# A nanobody meets an ArsR-family regulator

Target, an ArsR-family transcriptional regulator from Actinomycetota: MTMTENGGDAAGQGLSAAACLFRAFGDPSRLTILQHLALGEHRVVDLTAHLGLAQSTVSKHLACLRDCGLVESRSEGRSSLFRLTHPAALLDVLAAAERVLVLTGDAVTLCPTTGAGTTPTSATPHDATEETPR

Starting nanobody: EVQLVESGGGLVQPGRSLTLSCAASGFTFSLYAMGWYRQAPGKQRELVALIAGEDTNYADSVKGRFTISRDNAKNSIYLQMNSLRPEDTALYYCAKAKLLFADYYSPSDFYWGQGTQVTVSS

The two are predicted to dock like this:
């Protein structure tokens, strides 16, 4: 067994892995799944009710999260129950992200073209002074 | 079971101060965002202040006058209300988000206390 030359790619693989992780979080449906799994195990049907999506679509998101090592399942009767694989670490990340949102207000709008350099909107920072209640 | 118990409301004169308290139980206290909301008669419930960890945000109408704080050892949040005005008269609710990343303007996203009345009047 010989080591192949991969040294130059190791640093790039570290950044690539981090980017992949943030892409896994960067889908609203997957975030909704993670929100609910933060409360405990859920069946697919329970998550489908929260998402309002077809069960096949929810199952694809769950498969993505499972393939990323973020959730796991177990059988209970005819149902599969899903849970977070690393709840302490994942919940810390999600809670820290929420703190950033509390601090930054509306500034974390995902579209650069809707920010300060585009159209006049109420999309200023998520300061309570600049948000209207819905 | 999530329980939120507010206290500290009362009748006060304009310009005076009042401190509200909320004792919480039934969840991992330090993990979730919590807040104070208020509802005046005939109006919708509105956000007053949020706290997540040590980080805070306030409605414009109370910024500079009200301070939200958290004591994780006592599982409690507080609202220090200074320079009270008649328009601050409302029923004040302690709230705990049901989920991370709650919609802070959706009442269904929260567990609610029973409320404590604050009346600011001469």

The site is largely helical. The binder's CDR3 lies against target Gln35, His36, Leu39 and the stretch from Leu94 to Leu101. CDR2 meets target Arg99, Val102 and Leu103, and CDR1 touches target Leu91. Numbering is sequential along each chain, not by an antibody scheme.

However plausible they look, all structures and binding effects here are computed, not measured. Each variant modifies the current lead, initially the starting nanobody.

## 1. T56F and Y105A

Binder Thr56 grazes target Val102, while binder Tyr105 has no steady partner. Do T56F and Y105A together strengthen or weaken the complex?

Prediction: They weaken it.

No reliable pose emerges, and neither substitution can be blamed alone.

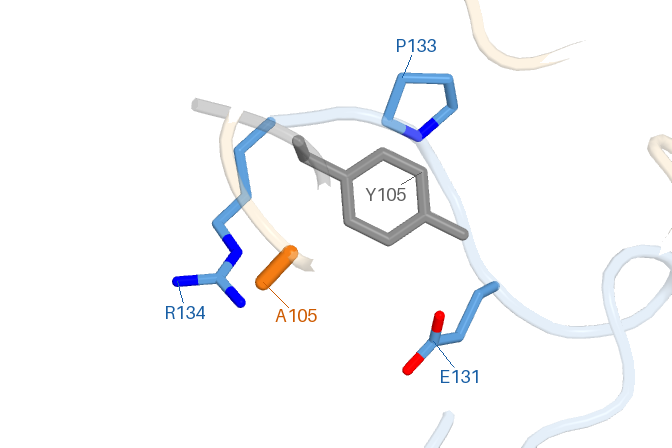
Y105A laid onto the earlier pose, with the old side chain gray, the new one orange, and target Glu131, Pro133 and Arg134 blue. Here and below, any dashes link polar atoms that lie close in one sampled model; a bond that most other predictions lack is treated as absent in the text.

## 2. A33Y

Ala33 in CDR1 lightly touches target Glu98. What is your call on A33Y: keep, cut or indifferent?

Prediction: Cut; modelled binding worsens.

The variant cannot be placed with confidence. Tyrosine may need more room than this position offers.

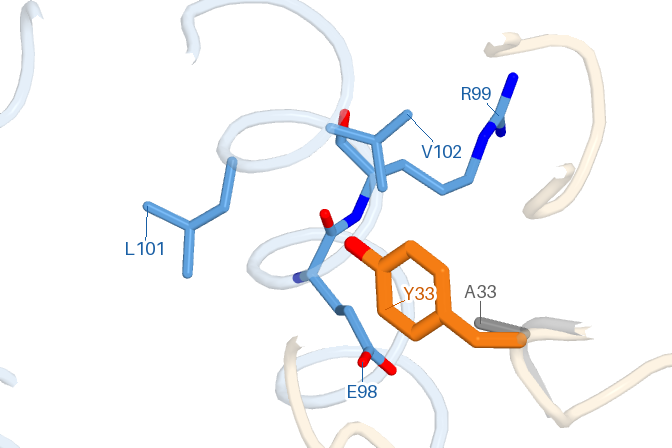
A33Y laid onto the earlier pose, with target Glu98, Arg99, Leu101 and Val102.

## 3. F101L

Phe101 in CDR3 rests against target Leu94, Ala97, Glu98 and Leu101, with a backbone hydrogen bond to Glu98. Is the F101L variant a tighter or looser binder than the current lead?

Prediction: Much tighter, and it becomes the current lead.

The leucine gives up target Leu101, keeps the other contacts and adds a backbone hydrogen bond to target Gln35. The pose shifts: binder Ala33 gains packing and a backbone hydrogen bond with target Glu98, and binder Leu50 reaches target Val102. A smaller, still hydrophobic side chain probably lets the loops settle closer.

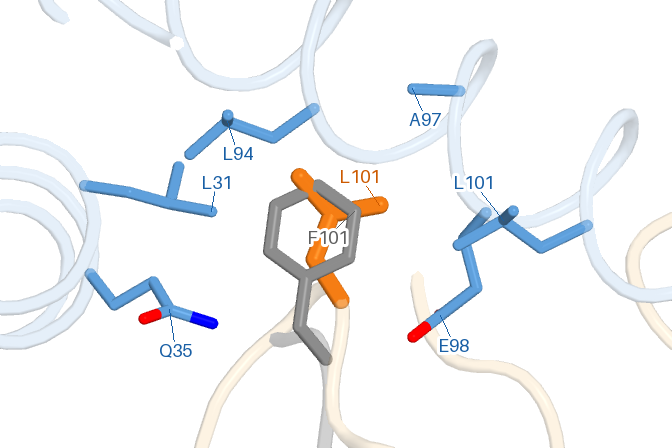
F101L with target Gln35, Leu94, Ala97, Glu98 and Leu101.

## 4. L31M

Binder Leu31 in CDR1 now sits against target Ala95. Briefly, what does L31M do to binding?

Prediction: It impairs it.

Methionine loses that contact and only brushes target Glu98. Branched leucine may fit this patch better than a flexible chain.

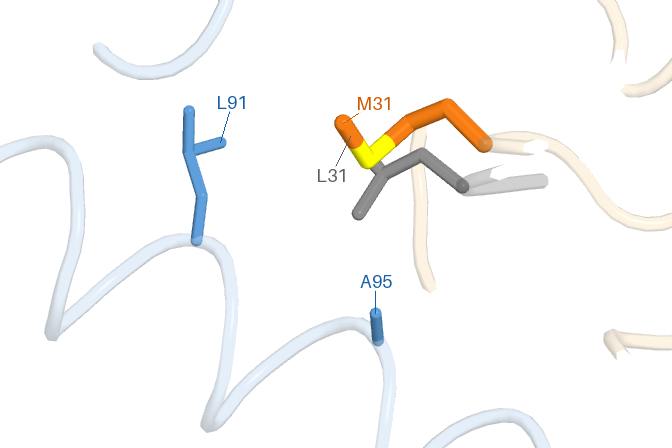
L31M with target Leu91 and Ala95.

## 5. A52E

Ala52 in CDR2 nestles against target Arg99 and Val102. Can you tell me whether binding gets worse or better with A52E?

Prediction: Far worse, most likely.

No dependable pose is found. Although the arginine offers an opposite charge, there may be too little space for glutamate.

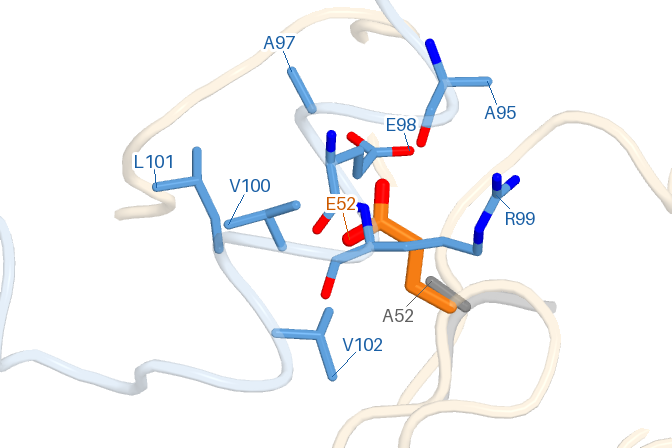
A52E laid onto the earlier pose, with target residues including Arg99 and Val102.

## 6. K98S

Lys98 in CDR3 just reaches target Leu39. How would K98S affect complex formation?

Prediction: Complex formation is disfavored.

Serine skims target Glu98, and the pose shifts. Binder Leu99 leaves target Gln35, His36 and Leu39 for target Leu101 and a backbone hydrogen bond to Glu98, while binder Leu100 gains target Ala97. The lysine may therefore help position the loop.

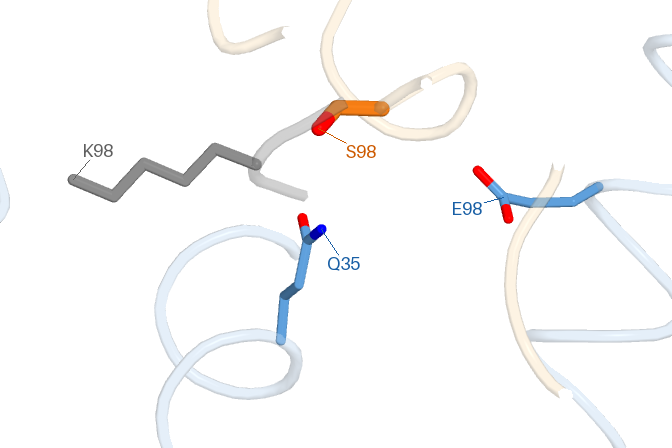
K98S, with the old binder laid onto the new pose, beside target Gln35 and Glu98.

## 7. A52W

Return to binder Ala52, against target Arg99 and Val102. Does A52W strengthen or weaken the complex?

Prediction: It greatly weakens it.

The binder's placement becomes uncertain. An acid and an aromatic both fare badly here, suggesting that size is the shared problem.

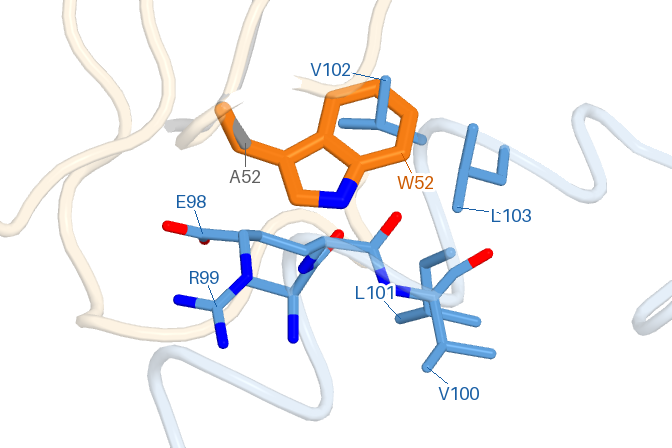
A52W laid onto the earlier pose, with target residues including Arg99, Val102 and Leu103.

## 8. T56V and Y104N

Thr56 in CDR2 grazes target Val102 and Leu103, while Tyr104 in CDR3 leans on target Glu98 and hydrogen-bonds to it. Your call on T56V with Y104N: keep, cut or indifferent?

Prediction: Cut; modelled binding worsens sharply.

No convincing pose results. Losing the ring could be responsible, but the valine's effect cannot be separated out.

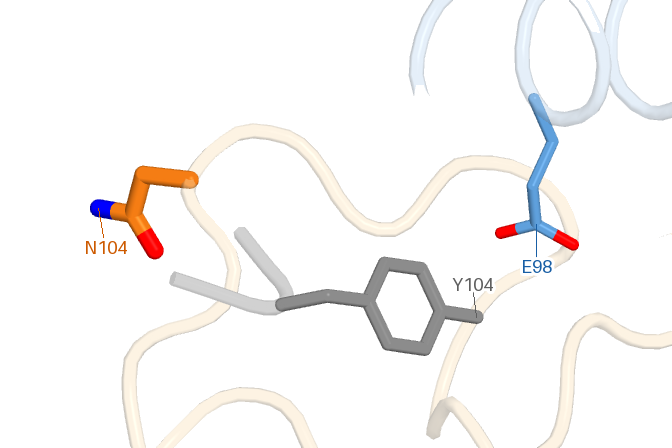
Y104N laid onto the earlier pose, with target Glu98.

## 9. Y104K

Now take binder Tyr104 alone, with its packing and hydrogen bond to target Glu98. Is the Y104K variant tighter or looser than the current lead?

Prediction: Much looser.

The pose is unresolved. Lysine could in principle pair with glutamate, but charge apparently cannot replace the ring's broad surface.

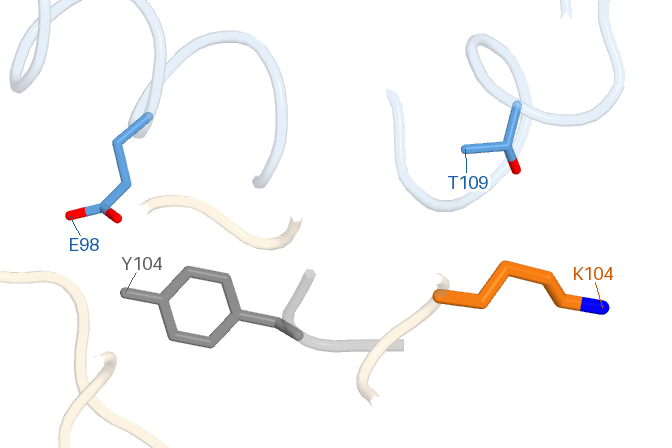
Y104K laid onto the earlier pose, with target Glu98 and Thr109.

## 10. D55Y and N57W

In CDR2, Asp55 forms a salt bridge with target Arg99 and touches target Leu103. Binder Asn57 contacts target Val102 and hydrogen-bonds to its backbone. Briefly, what do D55Y and N57W do to binding?

Prediction: They impair it.

The binder adopts a different pose, with its Tyr55 on target Pro87 and Leu91, and its Trp57 on target Leu91, Asp92 and Ala95. The original polar pair probably helps hold CDR2 in register.

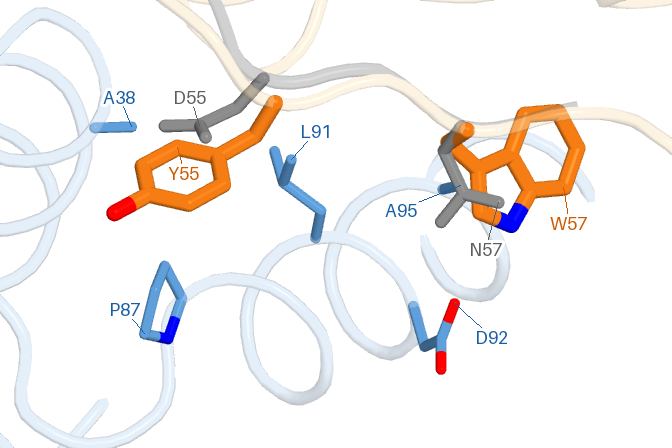
D55Y and N57W, with the old binder laid onto the new pose, beside target Pro87, Leu91, Asp92 and Ala95.

## 11. A102M

Ala102 in CDR3 makes glancing contact with target Gln35 and Glu98. Would you say binding gets worse or better with A102M?

Prediction: Most likely neither, and the substitution is not carried forward.

Methionine touches the same residues just as lightly, so its extra length seems to go unused.

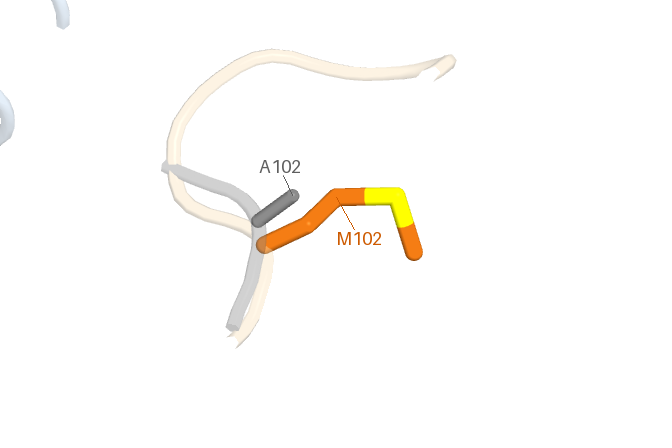
A102M, with no target residue close enough to be drawn.

## 12. T56L and L99D

Binder Thr56 brushes target Val102 and Leu103, while Leu99 in CDR3 lies across target Gln35, His36 and Leu39. What do you predict for complex formation with T56L and L99D?

Prediction: It is strongly disfavored.

No trustworthy pose appears. Burying a charge where leucine sat is a plausible cost, though T56L may contribute.

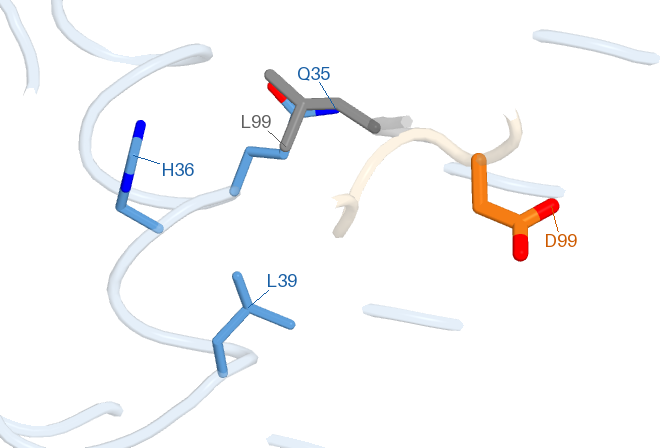
L99D with target Gln35, His36 and Leu39.

## 13. N57E and L100I

Binder Asn57 touches target Val102 and hydrogen-bonds to its backbone. Leu100 in CDR3 contacts target Leu94 and makes a backbone hydrogen bond to target Gln35. Do N57E and L100I strengthen or weaken the complex?

Prediction: They weaken it severely.

The variant has no well-defined placement. Glutamate lacks asparagine's side-chain hydrogen-bond donor, and isoleucine branches nearer the backbone; either could disturb the fit.

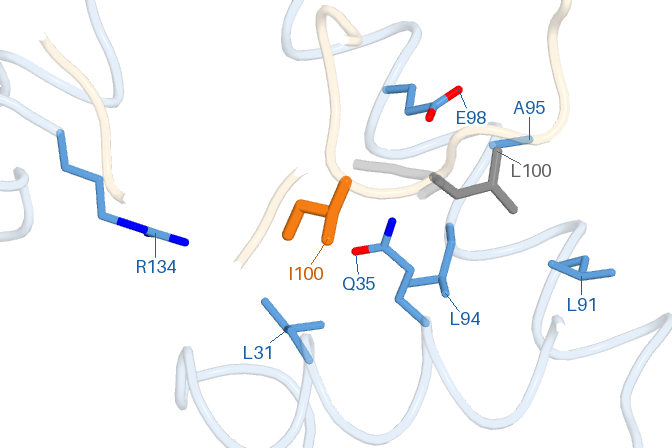
L100I with target residues including Gln35, Leu94 and Glu98.

## 14. N57K and L101P

Binder Asn57 holds target Val102. Binder Leu101 contacts target Leu94, Ala97 and Glu98, with backbone hydrogen bonds to Gln35 and Glu98. Your call on N57K with L101P: keep, cut or indifferent?

Prediction: Cut; expected binding is far worse.

The pose is again uncertain. Proline removes a backbone donor and constrains the loop, which could break those bonds, but the lysine may also hurt.

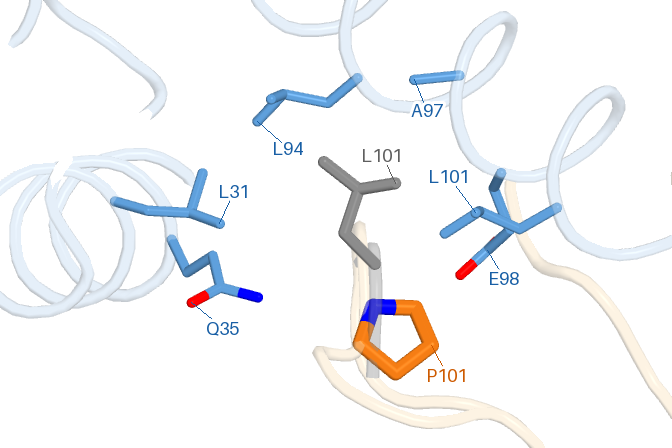
L101P laid onto the earlier pose, with target Gln35, Leu94, Ala97 and Glu98.

## 15. Y104F and Y105W

In CDR3, Tyr104 packs and hydrogen-bonds with target Glu98, and Tyr105 now rests on target Gly105. With Y104F and Y105W, is the binder tighter or looser than the current lead?

Prediction: Tighter, and both substitutions are carried forward.

Binder Phe104 keeps the packing without the hydrogen bond, suggesting that the ring matters more than the hydroxyl. Binder Trp105 covers target Leu101 as well as Gly105, and binder Lys98 settles against target Leu39. The larger ring may add useful surface, but neither substitution is tested alone.

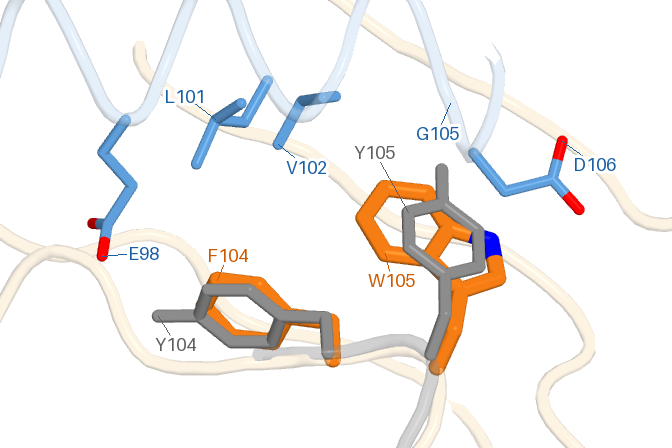
Y104F and Y105W with target Glu98, Leu101, Val102, Gly105 and Asp106.

## What does this target want?

The best design overall carries F101L, Y104F and Y105W. Its predicted binding is far better than the starting nanobody's, with moderate confidence in the modelled interface.

Final nanobody: EVQLVESGGGLVQPGRSLTLSCAASGFTFSLYAMGWYRQAPGKQRELVALIAGEDTNYADSVKGRFTISRDNAKNSIYLQMNSLRPEDTALYYCAKAKLLLADFWSPSDFYWGQGTQVTVSS

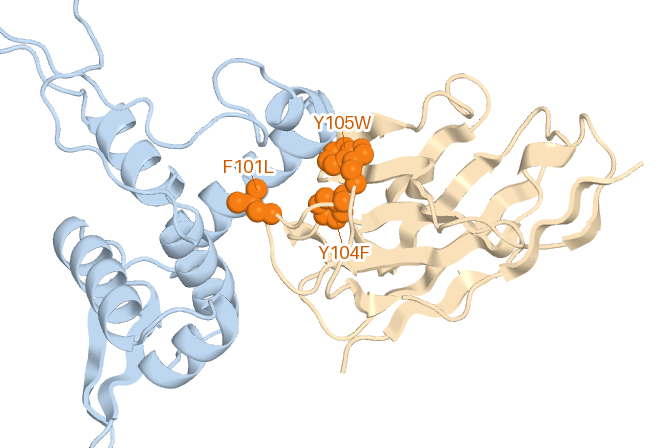
The final complex, with the target pale blue, the binder pale orange and side chains that differ from the start as orange spheres.

The predictions favor a hydrophobic CDR3, with leucines at binder positions 99 to 101 and backbone hydrogen bonds to target Gln35 and Glu98. Leucine in place of phenylalanine at binder position 101 is the clearest single gain. Aromatic rings appear to suit binder positions 104 and 105, over target Glu98, Leu101 and Gly105.

Elsewhere in the binder, they favor keeping Leu31, Lys98 and the small Ala33 and Ala52, with polar Asp55 and Asn57 facing target Arg99 and the Val102 backbone. They discourage bulk at binder positions 33 and 52 and loss of the ring at 104. On the weaker evidence of paired substitutions, they also discourage an acid at 99, proline at 101, and charged or bulky replacements at 57.